User: My target is a DUF2314 domain-containing protein from Labrys, possibly just one domain of it.

Target sequence: MTRAFLFAATGLAFLGLSAASAETVTQKAGRDATFKAGDDDPAMKAAFAKAQESLPDFIDALDGKVAGASDFFVKVPIIQGTQTEYFWLNEVSHRGDRFTGKVNNRPELVGNVTFGQQLTFLRSRIRDWGYYRNGKLQGNFTTCALLAKEEPREAQELKDQIGLACEGDASPQ

Starting nanobody: QLQLVESGGGLVQAGGSMRLSCAASRNTSKLTVGWHRQAPGKQRELVAKIRFERTDYADSVKGRFTISRDNTKNTVYLQMNSLKVEDTAVYYCAARIELAGIDYWGQGTQVTVSS

Predicted starting complex, target first:
Amino acid sequence: MTRAFLFAATGLAFLGLSAASAETVTQKAGRDATFKAGDDDPAMKAAFAKAQESLPDFIDALDGKVAGASDFFVKVPIIQGTQTEYFWLNEVSHRGDRFTGKVNNRPELVGNVTFGQQLTFLRSRIRDWGYYRNGKLQGNFTTCALLAKEEPREAQELKDQIGLACEGDASPQ
Amino acid sequence: QLQLVESGGGLVQAGGSMRLSCAASRNTSKLTVGWHRQAPGKQRELVAKIRFERTDYADSVKGRFTISRDNTKNTVYLQMNSLKVEDTAVYYCAARIELAGIDYWGQGTQVTVSS
């Protein structure tokens, strides 16, 4: 006498129906590393061009020709295989077209650099730049391009918190 | 410009608790603020971060550490409970606009957990 009781296991299959919610660009970048919002975006390409065209202004400030300028940094790409990750470097110096800077971000994608590592690179590798003058952040064209995709009030609050003014912003009274 | 100052580090026995503070010179309510740590000979690693109401933790500290924010004081806290010797590191506060990738770092505070 063998009575087998078949227990039907009711497996709750998680249907992968997640409601598609509109994420801001800032929310997406917080998950996907910095590269996803950048290279193919026309606004980002325009920001890279503005940064490159205005690089002489940054170099003048770096060389001490702009009173009150401090806290210099540049954005450069680091490539490992098919992956590219952008880093902000501080402690920037140069001799001619040869620049040095110290990695100021913890790597999230590539494994061939470490936080605090000093890098040497040509001027042509610089994709963005910035420095502070009287509490106001100069340059930073890629940040402005990314913030233009945020809700305008949200973007303005972020700019205020870092002292950034972007081209086309309304002048405060 | 944005400046961050950490405090609250020191020596603590394993199993003990400690609270770190990160005081900001400006409002950071719209920035991601995080705690990172670096042990000797190791790479700097993310411990916890807060953006608006969302918090995220490294697996090694989940259930033991809690990040919180008081925007009225421009201060972010890290409550560390059930501390282990492997939690020994310099702890750094960082603030970031996520898309821009610019990090504003504090000077760090030493946490030493003794057995």

Where does the nanobody sit?

Expert: Numbering each chain sequentially, the binder's CDR1 lies against a helical stretch of the target around Glu157 and Gln161. CDR3 meets the target's strand residues Trp88 and Tyr132 and a loop carrying Asn104 and Asn105, while the framework rests on target Phe115. All structures and outcomes here are computed, not measured. Each mutant is compared with the parent, meaning the best design so far.

User: What happens with K30S and E98F?

Expert: The pair is computed to be strongly unfavorable. In the parent, binder Lys30 forms salt bridges with target Glu154 and Glu157, while binder Glu98 only grazes target Ala29. Serine cannot replace those charge pairs, a plausible cost, but the mutant has no reliable pose and either mutation could be responsible.

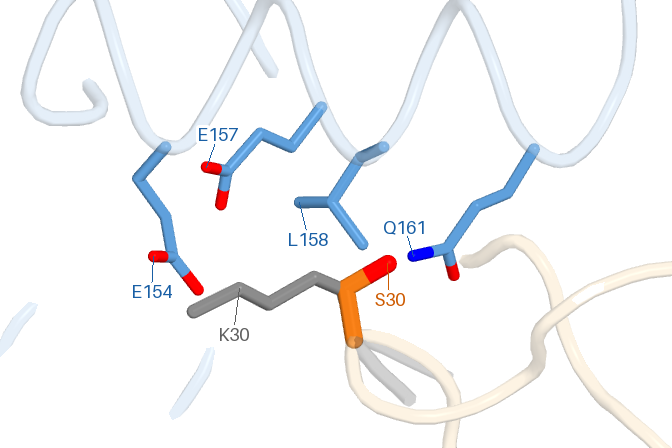
K30S is overlaid on the parent's pose, with the old side chain gray, the new one orange, and target Glu154, Glu157, Leu158 and Gln161 blue. In every panel, a dashed line is a polar contact in that particular model; the description keeps to bonds found in a majority of the models.

User: What about I102L?

Expert: The predicted effect is strongly negative. Ile102, in CDR3, rests against target Trp88, and with leucine the binder cannot be placed with confidence. Both side chains are hydrophobic and equal in size, so the difference may lie in how their branching fits against the ring.

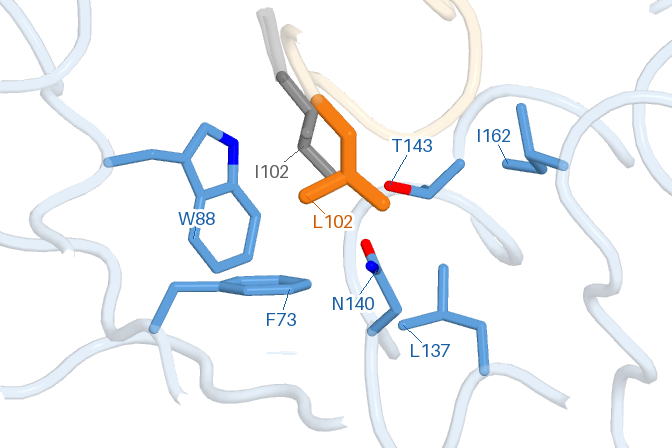
I102L is laid onto the parent's pose near target Phe73, Trp88 and Thr143.

User: And I102D?

Expert: It too is computed to be highly unfavorable. No dependable pose emerges, but aspartate would put a charge where isoleucine covers target Trp88, and shielding a charge from water is generally costly.

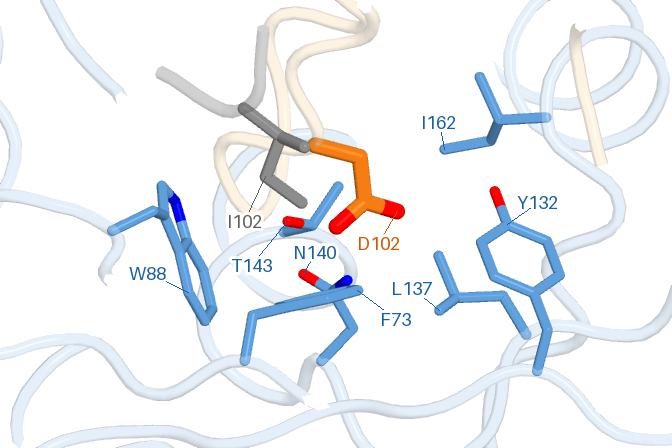
I102D appears on the parent's pose among target Phe73, Trp88, Tyr132 and Ile162.

User: How do K30N and I97L fare together?

Expert: Their predicted effect is large and negative. Asparagine lacks the charge that binder Lys30 offers the target's glutamates, and leucine reshapes the CDR3 side chain lying against target Ile162. The mutant's placement is uncertain, and the two effects cannot be separated.

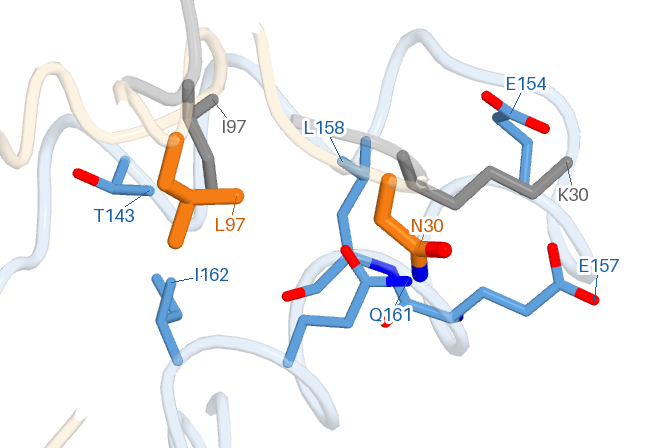
K30N and I97L are superimposed on the parent's pose beside target Glu154, Glu157 and Ile162.

User: What about K30D with E98T?

Expert: This mutant is computed to be very unfavorable. Aspartate at binder position 30 would face target Glu154 and Glu157, possibly turning attraction into repulsion. That remains an inference, since there is no trustworthy pose and binder Glu98 changes too.

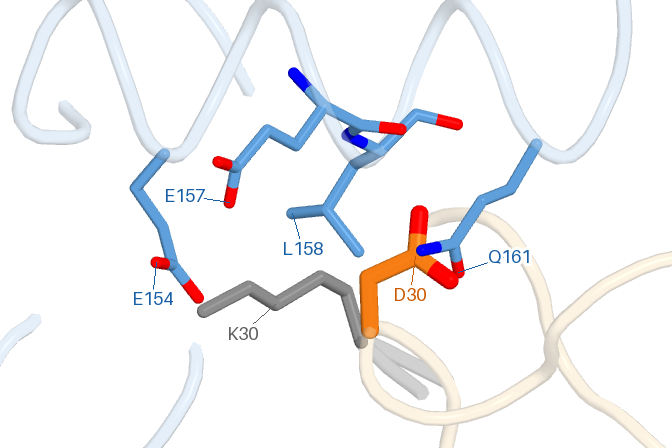
K30D is set on the parent's pose with target Glu154, Glu157, Leu158 and Gln161.

User: What do T28Q and R96D do?

Expert: They have a strongly negative predicted effect. Binder Thr28 only brushes target Gln161, whereas binder Arg96 forms a salt bridge with target Glu108. Reversing that charge is a reasonable suspect, though neither mutation is isolated and the pose is unresolved.

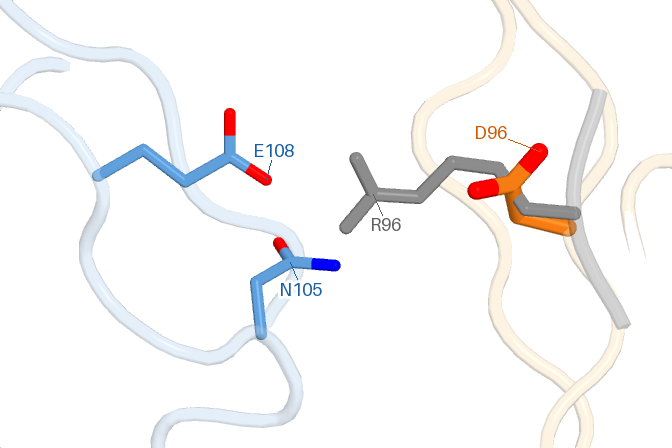
R96D is overlaid on the parent's pose near target Asn105 and Glu108.

User: And E98M with D103S?

Expert: The combination is computed to be unfavorable. Binder Met98 gains a backbone hydrogen bond to target Trp88 and lies against target Asn104 and Asn105. However, binder Asp103 hydrogen-bonds to both asparagines, and serine hardly reaches Asn104. The pose shifts, bringing binder Arg96 against target Phe115 but costing binder Lys30 its packing with target Leu158 and Gln161. The losses apparently outweigh the gains.

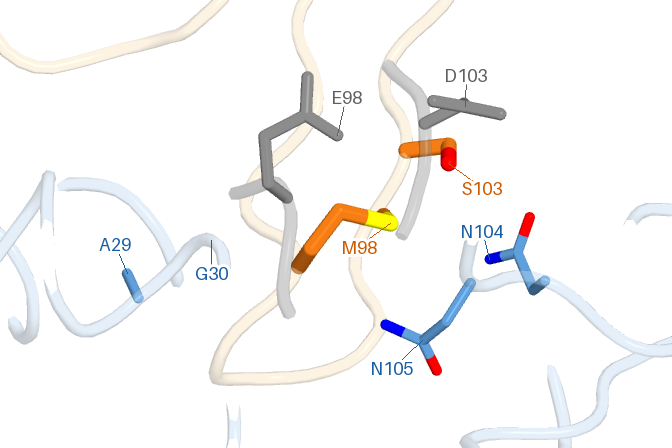
E98M and D103S are shown near target Ala29, Asn104 and Asn105, with the parent laid onto the mutant's pose.

User: How about K30R plus I102L?

Expert: The predicted effect is strongly negative. Arginine keeps the positive charge suited to the target's glutamates, yet no reliable pose results. I102L, beside target Trp88, carries a large penalty alone, so this says little about arginine. The starting design remains the parent.

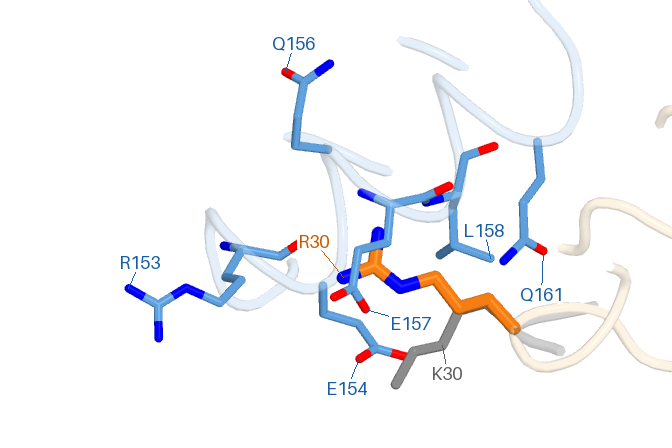
K30R is placed on the parent's pose beside target Glu154, Glu157 and Gln161.

User: What does L99I do?

Expert: L99I is computed to be favorable, and this mutant becomes the parent. Leu99, in CDR3, touches target Ala29. With isoleucine the pose shifts and the side chain settles against target Leu146, Leu147 and Glu150, although binder Gln1 loses its hydrogen bond to target Asp71. Isoleucine branches closer to the backbone, which may suit the hydrophobic surface of those helical leucines.

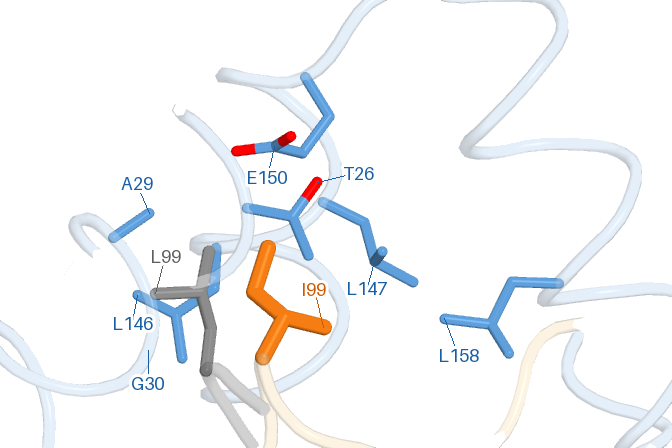
L99I is shown with target Ala29, Leu146, Leu147 and Glu150.

User: What about I97A on that parent?

Expert: Its predicted effect is about neutral, so it is not carried forward. Binder Ile97 lies against target Leu158 and Ile162, while alanine just skims Ile162. As the pose shifts, binder Ile99 gains backbone hydrogen bonds to target Trp88 and Thr143, and binder Gly101 loses its bond to target Asn105. The rearrangement may offset the lost packing.

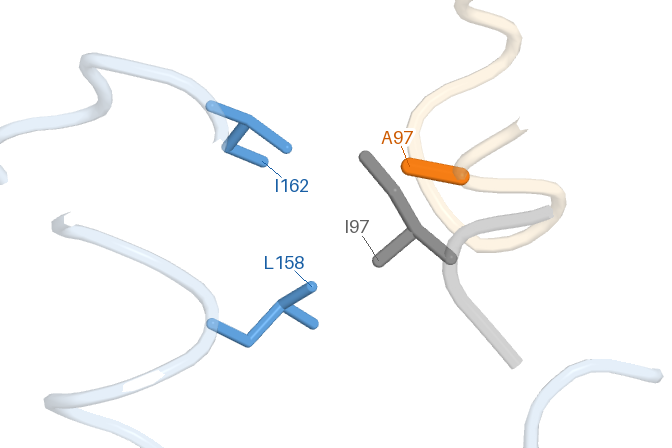
I97A is shown beside target Leu158 and Ile162.

User: And N27Q with F52G?

Expert: The predicted effect is positive, and both mutations join L99I in the parent. In CDR1, Gln27 keeps the hydrogen bond that asparagine makes to target Gln161, and its longer side chain also packs against that residue. Position 52, in CDR2, has no lasting target contact as either phenylalanine or glycine. The added packing may help, but the pose also shifts, and neither mutation can be credited alone.

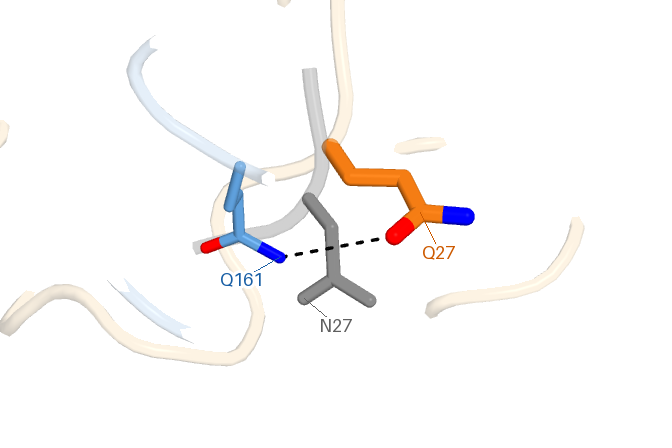
N27Q is shown next to target Gln161.

User: What happens with I99L?

Expert: Returning to leucine is computed to be unfavorable. It still meets target Leu146, Leu147 and Glu150, but trades target Thr26 for Ala33. Elsewhere, binder Arg26 loses its hydrogen bond to the backbone of target Gln161, while binder Leu31 gains contact with target Leu158. Since either residue at 99 reaches the patch, the preference for isoleucine probably reflects finer shape.

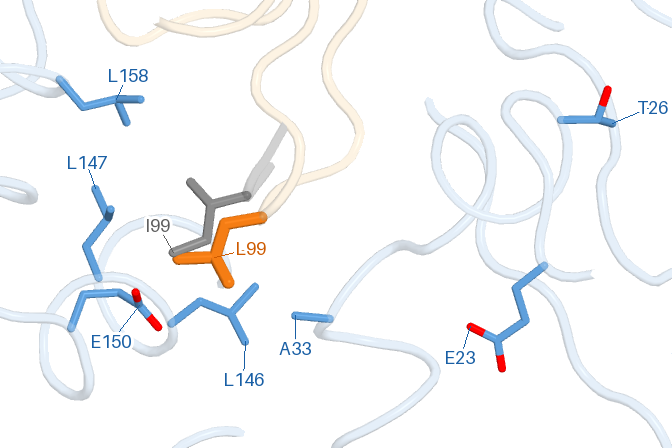
I99L is shown among target Thr26, Ala33, Leu146, Leu147 and Glu150.

User: How does D103Y fare?

Expert: It has a large negative predicted effect. Binder Tyr103 keeps the backbone hydrogen bond to target Asn104, but merely leans on Asn105, where aspartate makes a hydrogen bond. Binder Gly101 also loses its backbone bond to that asparagine. This target loop seems to prefer a compact hydrogen-bond acceptor to a bulky ring, and new packing by binder Leu31 does not compensate.

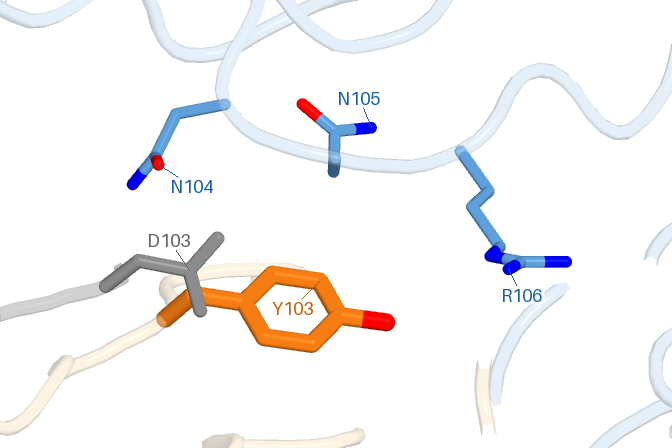
D103Y is shown with target Asn104, Asn105 and Arg106.

User: What about I102M?

Expert: It is computed to be roughly neutral, and the parent keeps Ile102. In a shifted pose, methionine maintains contact with target Trp88 and also reaches target Phe73. Its flexible, unbranched chain may adapt where leucine cannot, although the leucine mutants come from an earlier parent.

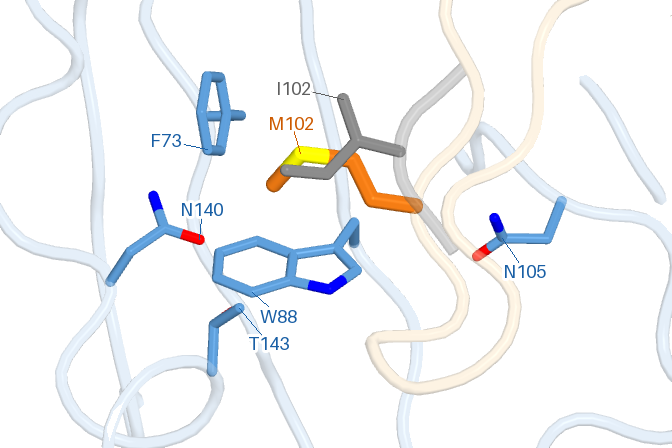
I102M is shown near target Phe73, Trp88 and Thr143.

User: And R96L with D103H?

Expert: Together they are computed to be strongly unfavorable. Binder Arg96 only lightly touches target Asn105 and Glu108 in this parent, and leucine makes no consistent contact. Binder His103 hydrogen-bonds to target Asn104 but lacks aspartate's bond to Asn105, and the nanobody adopts a different pose. That missing bond echoes D103Y, though both mutations may contribute.

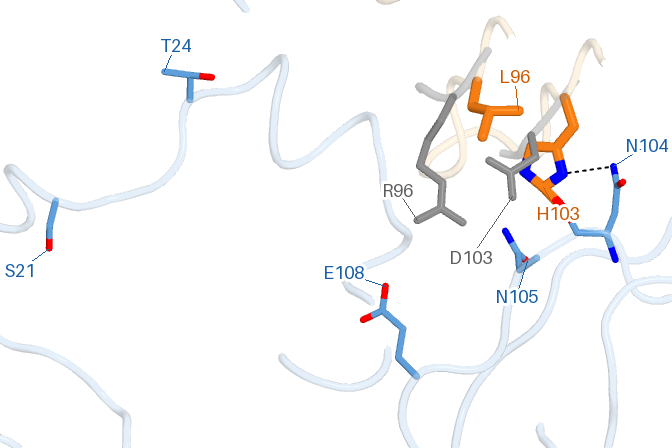
D103H and R96L are shown with target Asn104, Asn105 and Glu108.

User: What do S29T and D103G do?

Expert: Their predicted effect is very negative. Binder Ser29 hydrogen-bonds to target Gln161 through both backbone and side chain, whereas threonine holds no stable contact. Binder Gly103 only grazes target Asn90 and Asn104. The nanobody sits differently, plausibly because polar anchors in both CDR1 and CDR3 are lost.

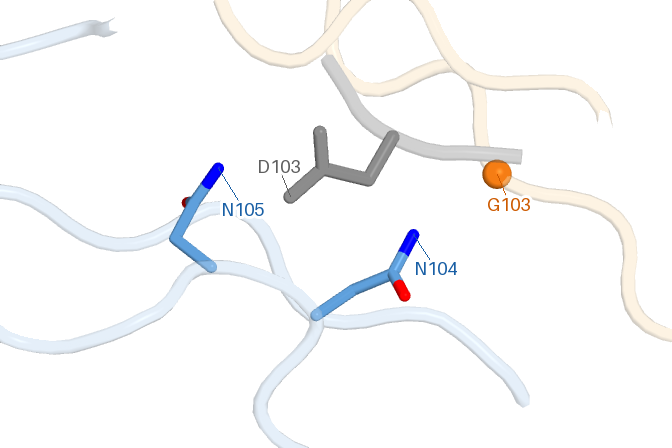
D103G is shown beside target Asn104 and Asn105.

User: How about K30H with D103N?

Expert: This pair is computed to be highly unfavorable. Binder His30 loses lysine's salt bridge to target Glu157 and makes only glancing contacts. Binder Asn103 bonds to the backbone of target Asn104, but not to Asn105. The pose shifts, and binder Arg26 and Ser29 lose hydrogen bonds to target Gln161. Either lost charge could matter, and the parent stays unchanged.

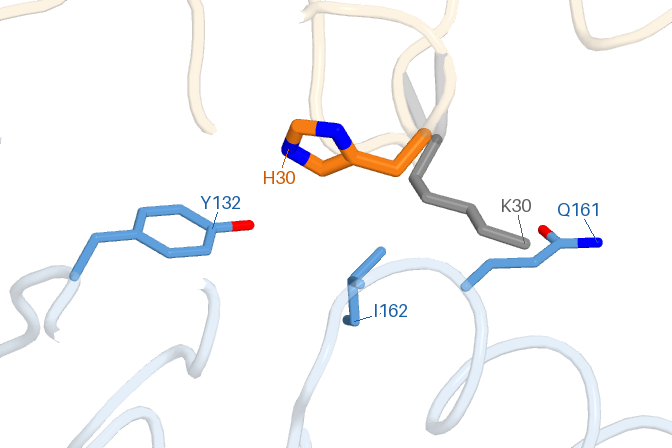
K30H is shown near target Tyr132, Gln161 and Ile162, with the parent laid onto the mutant's pose.

User: Which design ranks best overall?

Expert: The one carrying N27Q, F52G and L99I. It is computed to be far more favorable than the start, with a confidently predicted interface.

Its sequence: QLQLVESGGGLVQAGGSMRLSCAASRQTSKLTVGWHRQAPGKQRELVAKIRGERTDYADSVKGRFTISRDNTKNTVYLQMNSLKVEDTAVYYCAARIEIAGIDYWGQGTQVTVSS

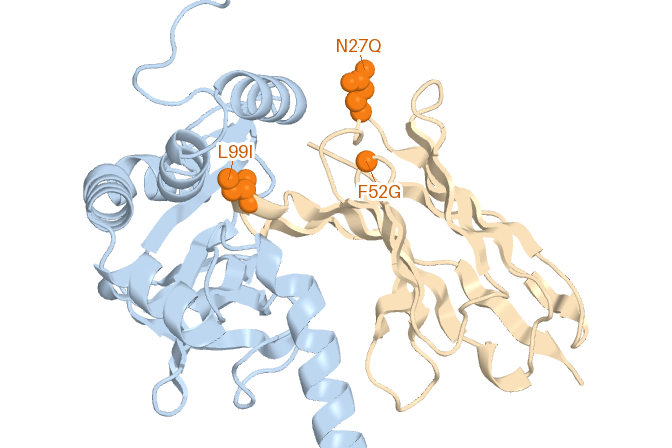
The whole final complex shows the target in pale blue, the binder in pale orange and the side chains that differ from the start as orange spheres.

User: So what does this target want from a binder?

Expert: The predictions favor a CDR3 that combines well-shaped hydrophobic side chains with hydrogen bonds. Isoleucine is preferred to leucine at binder position 99, against target Leu146 and Leu147. Position 102 takes isoleucine or methionine against target Trp88, while position 97 tolerates alanine. Binder Asp103 bonds to target Asn104 and Asn105, and every mutant replacing it ranks lower, though only tyrosine is tested alone.

In CDR1, they favor Lys30 facing target Glu157, with Gln27 and Ser29 hydrogen-bonding to target Gln161. That evidence is less direct, since it all comes from paired mutations, and Gln27 arrives together with Gly52.

The predictions argue against leucine or aspartate at binder position 102, a bulky ring at 103 and, more tentatively, removing the positive charge at 30 or 96. Even swaps between similar side chains can change predicted binding at this site.